Side-chain edits to a minibinder against a Roadblock/LAMTOR2 domain protein

The surface this binder covers runs from the nonpolar face of a helix, across a polar loop and its neighbouring strand, to a hydrophobic patch formed by strands and another helix. It belongs to a Roadblock/LAMTOR2 domain-containing protein from a Candidatus Lokiarchaeota archaeon.

Target sequence: MINGFFSKKHTLKLMVSIIDIMEDIKKIVEDLGNNSLESNIGLAGVAVIADSKELIFQTINWDLHNLQTAISSLIEGDSSFILNDTKFNIVEKTSEGIIAASPDGRGYVLFLPFQGGVLLSYAMPQSDPKEGLEFLKKYAKKLDGKV

Starting binder, 76 residues: NSWPFEPVEGKEDRKTFKILQKRLRKSKDKEEAIKLFKESLKIIEKFDPKEQKHLAQALYRNVSENPFKGEILKSI

Predicted starting complex, target first:
């Protein structure tokens, strides 16, 4: 009985403690998406993934059902992966980020590391993916310590 | 080659957590959603404190996608 109440209070405190952090993450991601469109950078989908591989936040209407398989492909050093039923070939991979391109010209997937996780973004076909990575960097620093 | 991802433990408990999240997102019943939320909290307790934060963040995201978000959070 007593241990049950103690354990329940600890987990409830955890949930309360992350609410403000999650609202901050939401605003950062929403600002990123909105500002990218206003600036013609073209980042149409954005997701925040923890270094534990948990999906922390994503923009609405972006189905990431292949996410864990795509992460596994990156870990195994594959040169391509499938995300949202679309194949992407890795065309650039550095410590600063990953650019993957659809061979069908349907766009790019960008991965940008930050302290605690990765920003994942879908960039539209007409986008410059290197500009997309640079744009992501501005918002990645705002996520430091929040994931 | 695991850039920038860390190795993870608790494979079976992670599977259980993922199932609970899928059900929570799809639930249209208030009492079921609250039950799934509380079950998720119990699973989270099984992980190291560093991972509990990430799982709680994922849980909050899925709660935020449920039509009974307010009622679920009020059950805290």
């Amino acid at each position: 009985m007593i241990n049950g109440f103690f354990s329940k209070k600890h987990t409830l405190k955890l949930m309360v403690s992350i609410i403000d952090i999650m609202e901050d993450i939401k605003k950062i991601v929403e600002d990123l998406g909105n500002n990218s469109l206003e600036s013609n950078i073209g980042l149409a989908g954005v997701a925040v993934i923890a270094d534990s591989k948990e999906l922390i936040f994503q923009t609405i209407n972006w189905d990431l059902h292949n996410l864990q398989t795509a992460i596994s492909s990156l870990i195994e050093g594959d040169s391509s992966f499938i995300l949202n039923d679309t194949k992407f070939n890795i065309v650039e991979k550095t410590s600063e980020g990953i650019i993957a391109a659809s061979p069908d010209g349907r766009g790019y997937v960008l991965f940008l590391p930050f302290q605690g996780g990765v920003l994942l973004s879908y960039a539209m076909p007409q986008s410059d993916p290197k500009e997309g990575l640079e744009f992501l960097k501005k918002y990645a620093k705002k996520l430091d310590g929040k994931v | 080659n695991s850039w920038p991802f860390e190795p993870v433990e608790g494979k079976e408990d992670r599977k259980t957590f993922k199932i609970l999240q899928k059900r929570l997102r799809k639930s249209k019943d208030k009492e079921e959603a609250i039950k799934l939320f509380k079950e998720s909290l119990k699973i989270i307790e099984k992980f190291d404190p560093k991972e509990q934060k990430h799982l709680a963040q994922a849980l909050y995201r899925n709660v935020s996608e449920n039509p009974f978000k307010g009622e679920i959070l009020k059950s805290i």

At the start, the binder's N-terminal loop lays Trp3, Pro4 and Phe5 on the hydrophobic patch. Its third helix sets His54 against the target loop bearing Ser52 and Glu54, and Gln57 and Tyr60 against the target helix around Ile18 and Met22. Each step edits the running best, the most favorable binder so far. All structures and effects come from a model that predicts the complex and scores its interface, and none has been confirmed by experiment.

The first step changes phenylalanine 5 to tyrosine, glutamate 6 to leucine, leucine 41 to alanine and arginine 61 to lysine. Predicted affinity is lower. Phe5 nestles among the target's Ile49, Ile71, Ile75 and Val118, whereas Tyr5 only grazes Leu74, Ile75 and Lys93. Binder position 6 loses its backbone hydrogen bond to target Asp51, and Ala41 falls short of target Met15. A hydroxyl may be unwelcome in the hydrophobic patch, though no edit is isolated.

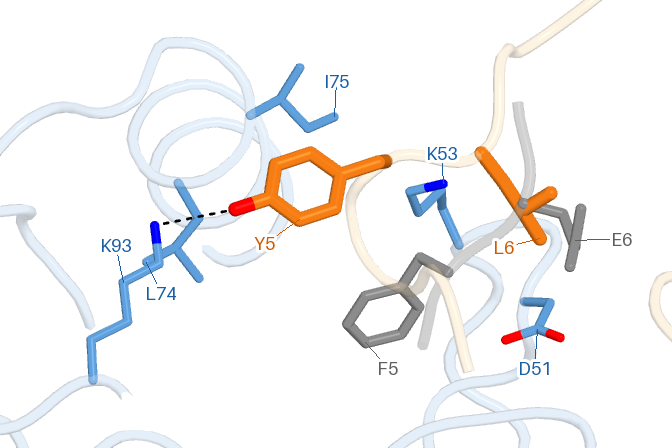
Phenylalanine 5 to tyrosine and glutamate 6 to leucine, with the old binder laid onto the new pose, old side chains gray, new ones orange, and target Asp51, Lys53, Leu74, Ile75 and Lys93 blue. Dashes in these pictures mark polar contacts in a single prediction; the discussion ignores those that don't recur across predictions.

Changing tryptophan 3 to tyrosine, phenylalanine 5 to histidine, leucine 55 to glutamate and glutamine 57 to asparagine is predicted to destabilize the complex greatly. The binder can no longer be placed reliably, so only the old contacts offer clues. The rings on the hydrophobic patch become smaller and more polar, and an acid replaces a leucine that rested on the target's Glu54. Poorer burial and charge repulsion are both plausible.

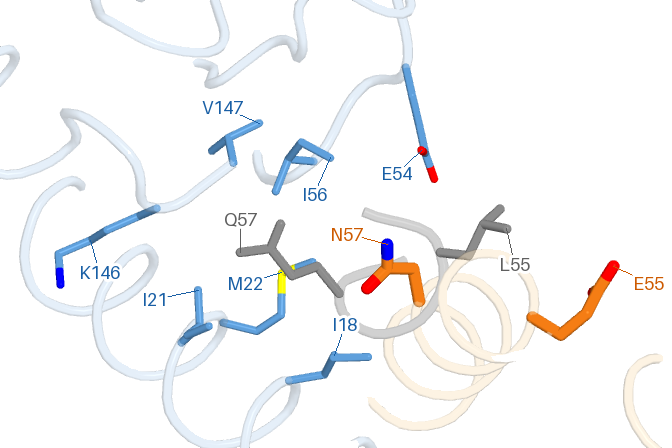
Glutamine 57 to asparagine and leucine 55 to glutamate, with target Ile18, Met22, Glu54, Ile56 and Lys146.

Next come glutamate 6 to isoleucine, histidine 54 to asparagine, glutamine 57 to phenylalanine and isoleucine 76 to leucine. The modelled interaction gets much weaker. Phe57 finds nonpolar partners in the target's Ile18, Ile21 and Met22, but cannot reproduce the glutamine's hydrogen bond to the backbone of target Lys146. Asn54 loses the bond to target Ser52, and Ile6 the one to target Asp51. Added hydrophobic contact apparently fails to repay these polar losses.

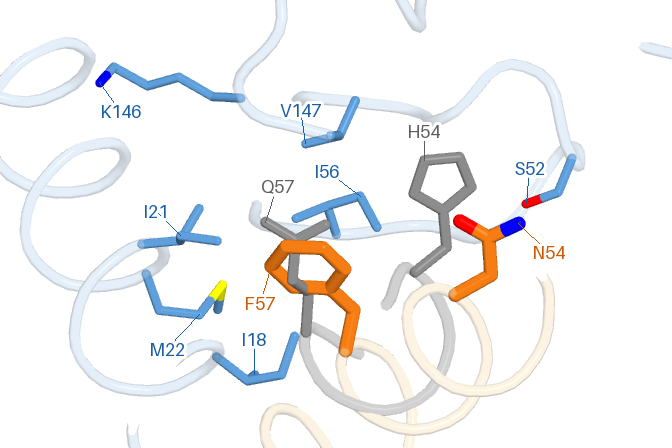
Glutamine 57 to phenylalanine and histidine 54 to asparagine, with target Ile18, Ile21, Met22, Ser52 and Lys146.

The design with serine 2 to asparagine, phenylalanine 5 to tryptophan, leucine 59 to lysine and lysine 69 to leucine is far inferior by the score. Trp5 keeps the phenylalanine's partners and adds target Phe111 and a hydrogen bond to the backbone of target Ala50. However, the binder's Glu6 and Val8 let go of the target loop, Asn2 leaves target Ile75, and Lys59 leaves target Met15. The bigger ring may displace its neighbours, or the charge at position 59 may suit methionine poorly.

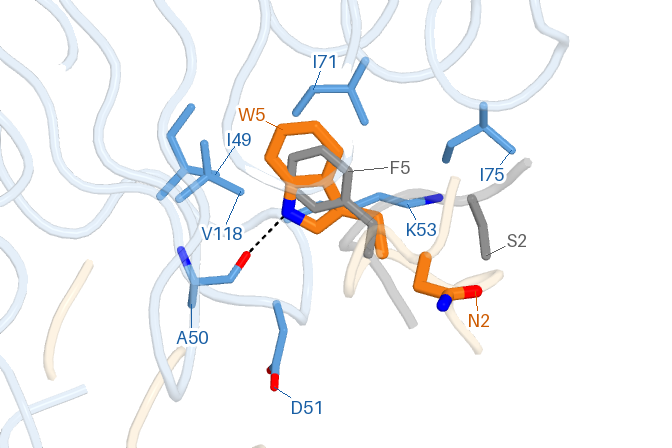
Phenylalanine 5 to tryptophan and serine 2 to asparagine, with target Ile49, Ala50, Ile71, Ile75 and Val118.

With glutamate 6 to tyrosine, tyrosine 60 to arginine, arginine 61 to tyrosine and isoleucine 76 to phenylalanine, predicted affinity is about the same, and the edits are not kept. Arg60 retains target Met22 but gives up Met15, Ile18, Ile19 and a hydrogen bond to Glu23. Meanwhile Tyr61 gains a hydrogen bond to target Gln58, Phe76 reaches target Lys8, and Tyr6 preserves the backbone bond to target Asp51. Gains and losses may cancel.

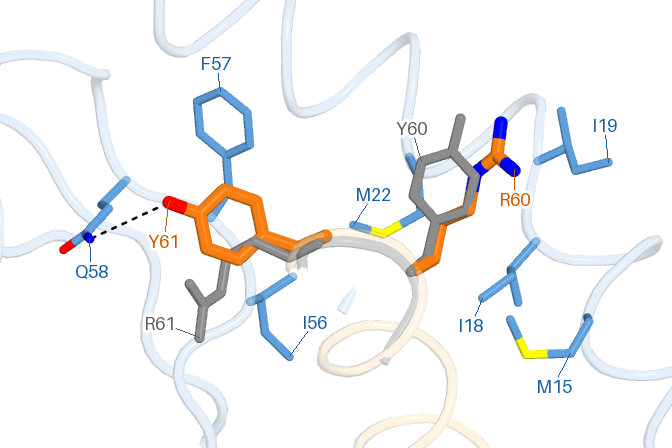
Arginine 61 to tyrosine and tyrosine 60 to arginine, with target Met15, Ile18, Met22, Phe57 and Gln58.

Histidine 54 to tyrosine, made alone, is expected to reduce affinity sharply. The tyrosine still lies against the target's Ala50, Ser52 and Glu54, but the hydrogen bond to Ser52 and the contact with Val147 disappear. Histidine offers hydrogen-bonding atoms within a compact ring, while tyrosine carries its hydroxyl much farther out. The site seems to need histidine's particular geometry, which also fits the earlier asparagine result.

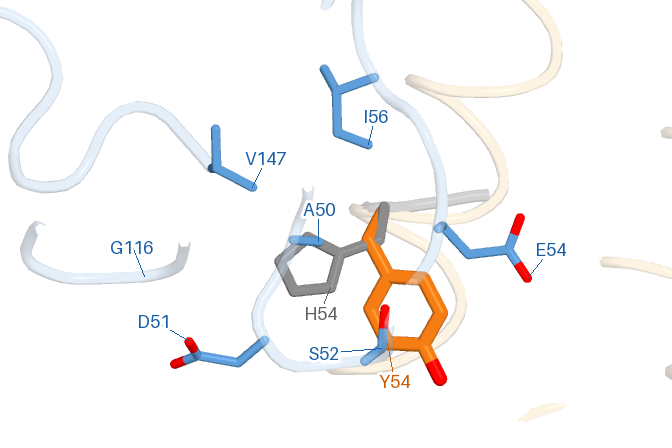
Histidine 54 to tyrosine, with target Ala50, Ser52, Glu54 and Val147.

Another single edit, phenylalanine 5 to methionine, makes the modelled interaction weaker. Met5 reaches the target's Ile49 and Ile71 but misses Ile75 and Val118. Beside it, binder Pro4 loses target Pro113, and binder Glu6 loses its backbone bond to target Asp51. Being hydrophobic is apparently not enough here: a rigid ring of the right size may both fill the site and hold the surrounding loop in register.

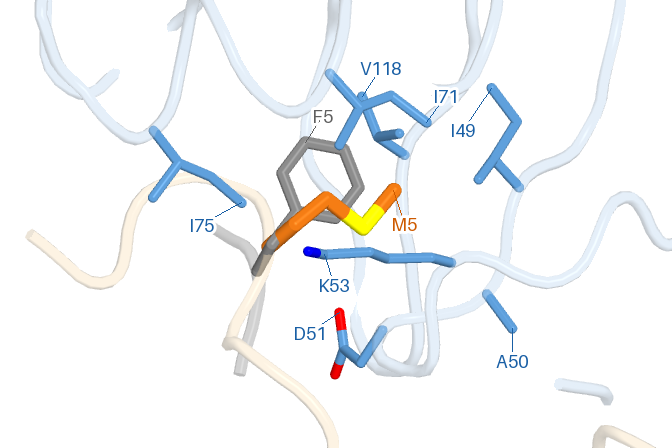
Phenylalanine 5 to methionine, with target Ile49, Asp51, Ile71, Ile75 and Val118.

The next step combines asparagine 1 to tyrosine, valine 8 to tyrosine, leucine 41 to isoleucine and glutamine 52 to glutamate, and is inferior by the score. Tyr1 gains a hydrogen bond to the backbone of target Ser95, and Glu52 bonds to target His10 and Thr11. Tyr8 shifts from target Ser52 to Lys53, while Ile41 keeps the leucine's partners. These contacts do not explain the decline.

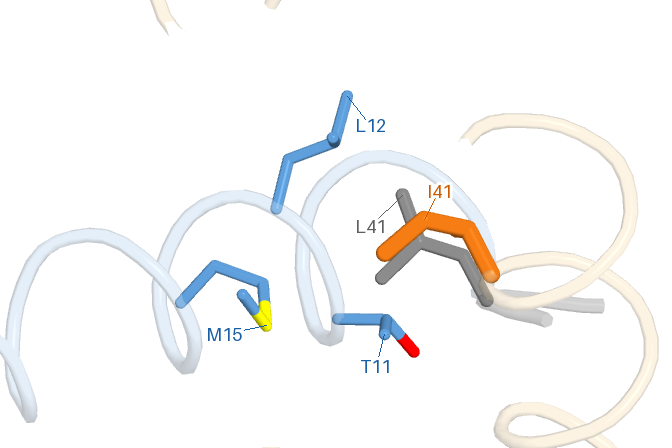
Leucine 41 to isoleucine, with target Thr11, Leu12 and Met15.

After tryptophan 3 to valine, arginine 14 to lysine, leucine 41 to phenylalanine and leucine 55 to valine, predicted affinity is much lower. Trp3 spreads over the target's Gly97, Ile98, Phe111 and Pro113, whereas Val3 makes no lasting contact, and binder Pro4 and Phe5 lose packing too. Lys14 also drops the salt bridge to target Glu54. Positions 41 and 55 keep their partners, so the edits at 3 and 14 are the likelier causes.

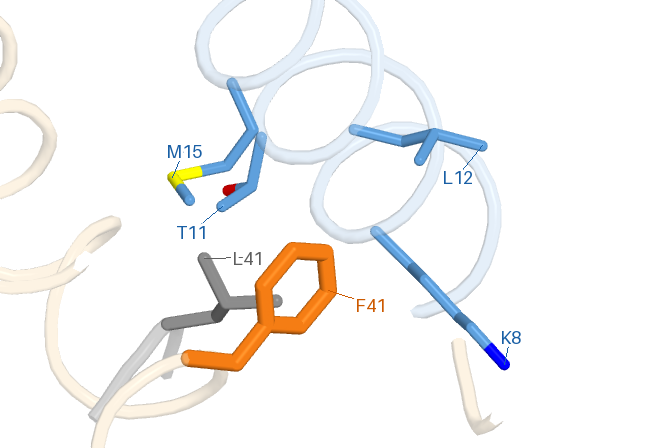
Leucine 41 to phenylalanine, with target Lys8, Thr11, Leu12 and Met15.

Glutamate 51 to tyrosine, in the binder's third helix, is expected to enhance affinity. The glutamate only brushes the target's Ser52, while the tyrosine rests against it. The ring probably covers more of this loop, and removing a negative charge may help near the target's Asp51 and Glu54. This design replaces the starting binder as the running best.

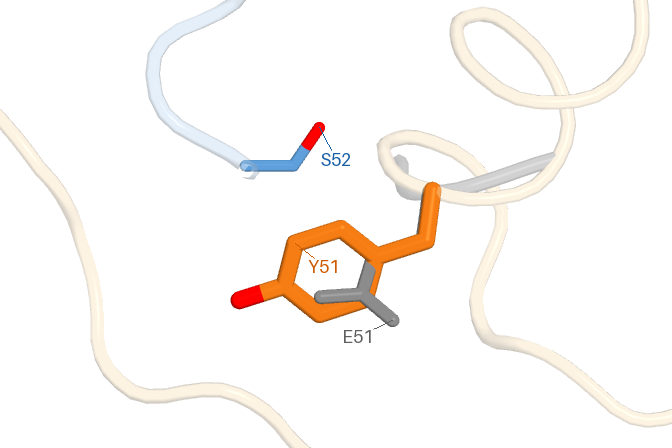
Glutamate 51 to tyrosine, with target Ser52.

On that background, lysine 18 to arginine, glutamate 45 to histidine, lysine 53 to arginine and arginine 61 to asparagine are together predicted to stabilize the complex. Where both lysines only skim the target, Arg18 forms a salt bridge with target Glu54 and leans on Gln68, and Arg53 hydrogen bonds to the target backbone at Gly145 and Lys146. His45 keeps a bond to target Thr11 and adds packing with Phe6 and His10. Asn61 stays on the target strand but loses a bond to the backbone of Leu55. The step cannot divide the credit, and all four edits join Tyr51 in the running best.

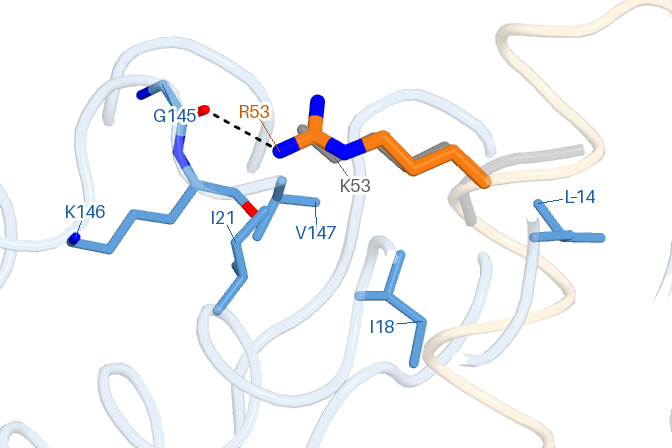
Lysine 53 to arginine, with target Leu14, Ile18, Gly145, Lys146 and Val147.

Arginine 18 to threonine, in the binder's first helix, lowers predicted affinity. The short, neutral threonine loses both the salt bridge to target Glu54 and the contact with target Gln68. This suggests that arginine's reach and charge contribute to the running best, which keeps Arg18.

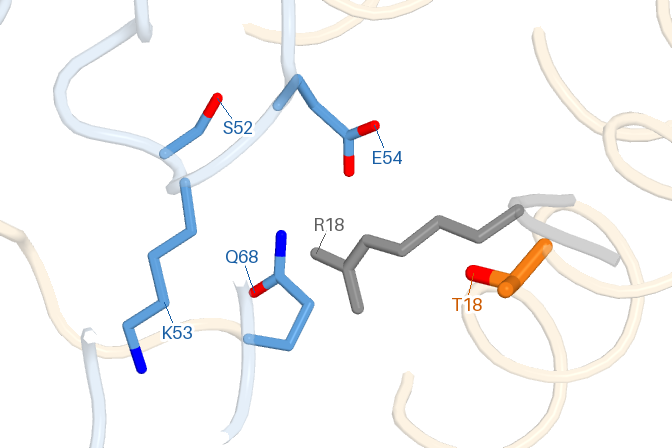
Arginine 18 to threonine, with target Glu54 and Gln68.

Arginine 53 to aspartate leaves the modelled interaction essentially unchanged. The hydrogen bonds to the backbone of target Gly145 and Lys146 vanish, and Asp53 sits loosely by target Leu14, Ser17 and Ile18, while binder Tyr60 gains a bond to target Glu23. Since even a charge reversal is tolerated, the arginine's bonds probably matter less than they appear to. Arg53 stays.

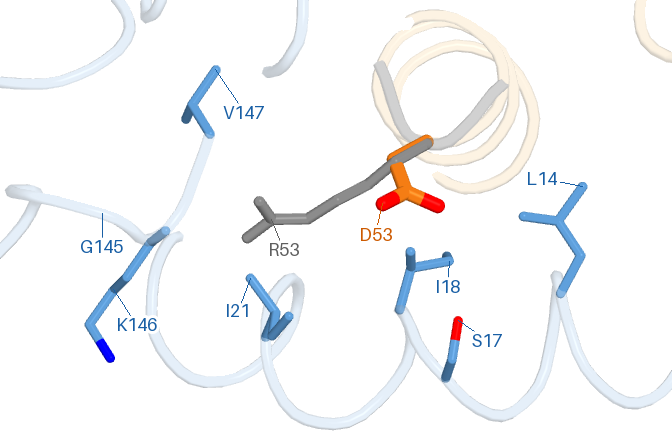
Arginine 53 to aspartate, with target Leu14, Ser17, Ile18, Gly145 and Lys146.

Lysine 46 to tyrosine, in the second helix, is about level by the score and is not adopted. A glancing contact with target Ile2 gives way to an equally faint one with target Phe6. The position seems too peripheral for a ring to bury much surface.

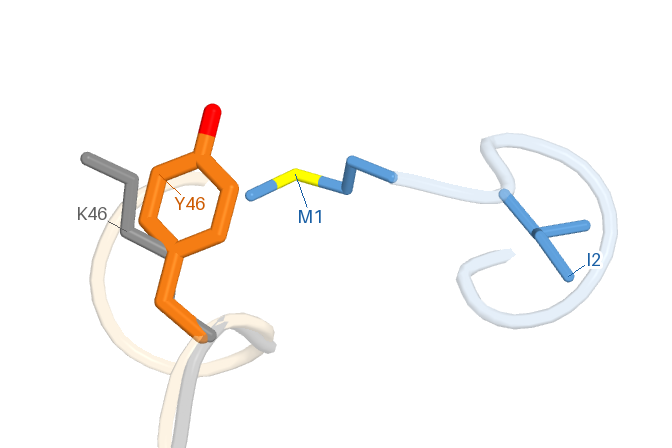
Lysine 46 to tyrosine, with target Met1 and Ile2.

Arginine 25 to asparagine, in the first helix, is expected to leave affinity much as it is. The arginine lies against target Gln58 and the asparagine has no stable partner, so that contact appears dispensable. The running best is unchanged.

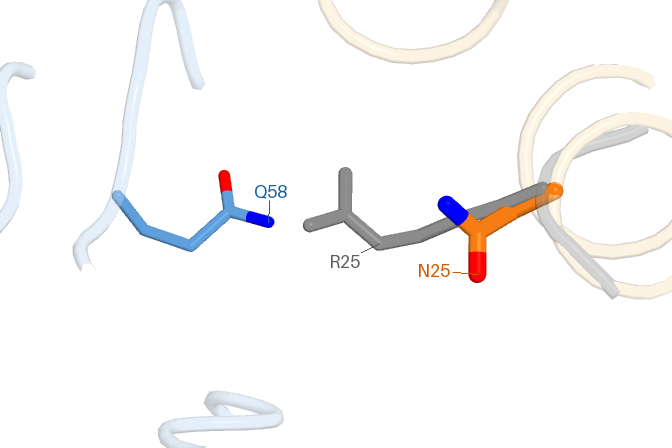
Arginine 25 to asparagine, with target Gln58.

Lysine 50 to arginine, in the third helix, makes no appreciable difference to predicted affinity. Both side chains form a salt bridge with target Asp51, so either positive group seems to serve, and Lys50 remains.

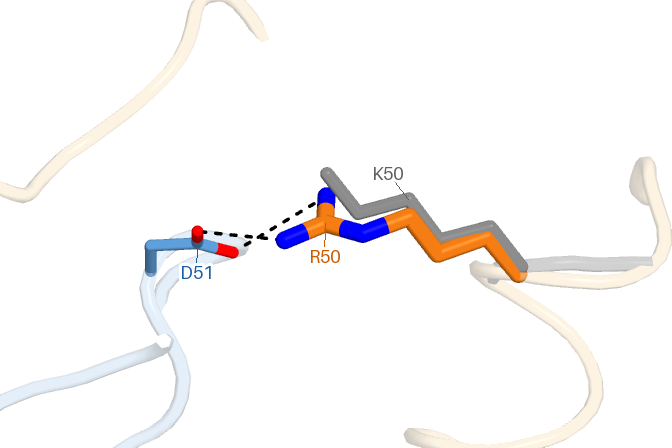
Lysine 50 to arginine, with target Asp51.

Changing phenylalanine 17 to serine, phenylalanine 37 to leucine, alanine 56 to isoleucine and isoleucine 76 to tyrosine is predicted to destabilize the complex. Ile56 extends from target Leu14 to Met15 and Ile18, and Tyr76 trades target Met15 for Lys8. Yet the binder's Tyr51, Gln52 and Arg53 all lose packing. Extra bulk at position 56 may shift the third helix, or the phenylalanines, which hardly meet the target, may support the binder's own fold.

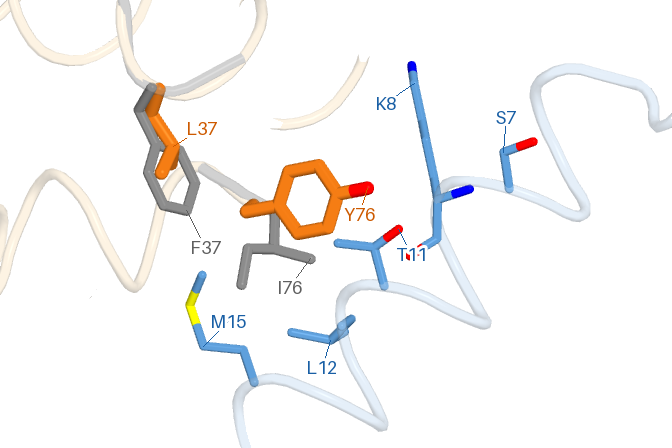
Isoleucine 76 to tyrosine and phenylalanine 37 to leucine, with target Lys8, Thr11, Leu12 and Met15.

With arginine 18 to tyrosine, the modelled interaction gets weaker. Tyr18 touches target Glu54 and hydrogen bonds to it, but the salt bridges from binder positions 18 and 14 are both lost. Renewed packing of binder Phe37 and Leu41 on target Met15 does not make up the difference. Taken with the threonine result, this suggests that reaching Glu54 is insufficient without a positive charge.

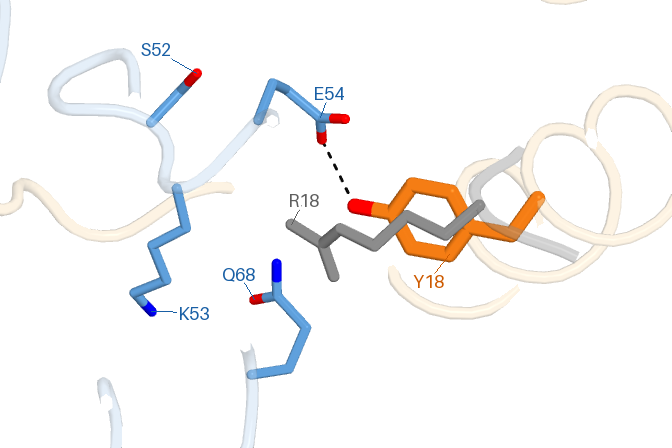
Arginine 18 to tyrosine, with target Ser52, Lys53, Glu54 and Gln68.

The overall best design carries lysine 18 to arginine, glutamate 45 to histidine, glutamate 51 to tyrosine, lysine 53 to arginine and arginine 61 to asparagine. Its predicted affinity is higher than the starting binder's, and its interface is modelled with confidence.

Final sequence: NSWPFEPVEGKEDRKTFRILQKRLRKSKDKEEAIKLFKESLKIIHKFDPKYQRHLAQALYNNVSENPFKGEILKSI

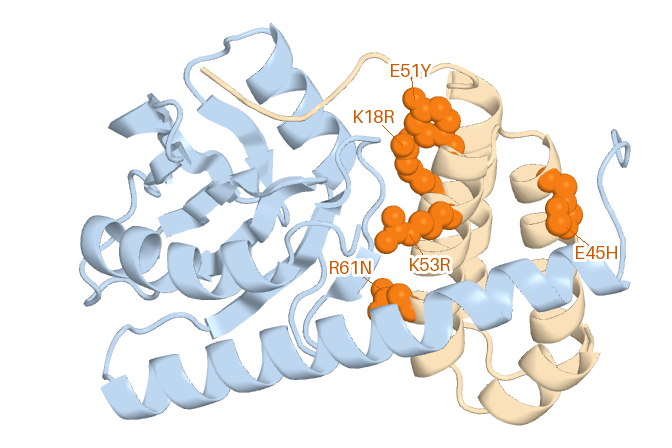
The whole final complex, with the target pale blue, the binder pale orange and the side chains that differ from the start as orange spheres.

On the target's hydrophobic patch, the predictions favor phenylalanine at binder position 5 and, on less direct evidence, tryptophan at 3, with the backbone of position 6 bonded to target Asp51. Around the target's acidic loop, they favor histidine at binder position 54 to hydrogen bond with Ser52, tyrosine at 51 to cover the same serine, and arginine at 18 to pair with Glu54 alongside the binder's Arg14. Single edits support the choices at 5, 18, 51 and 54. The binder's Gln57, Tyr60 and Ile76 cover the nonpolar face of the target helix, though none is tested alone, while positions 25, 46, 50 and 53 tolerate the substitutions tried.

The predictions argue against reshaping the rings at binder positions 5 and 54, removing the charge at 18, or leaving an acid at 51. They also discourage adding bulk merely to gain contacts, especially where it costs a hydrogen bond or salt bridge to the target's acidic loop.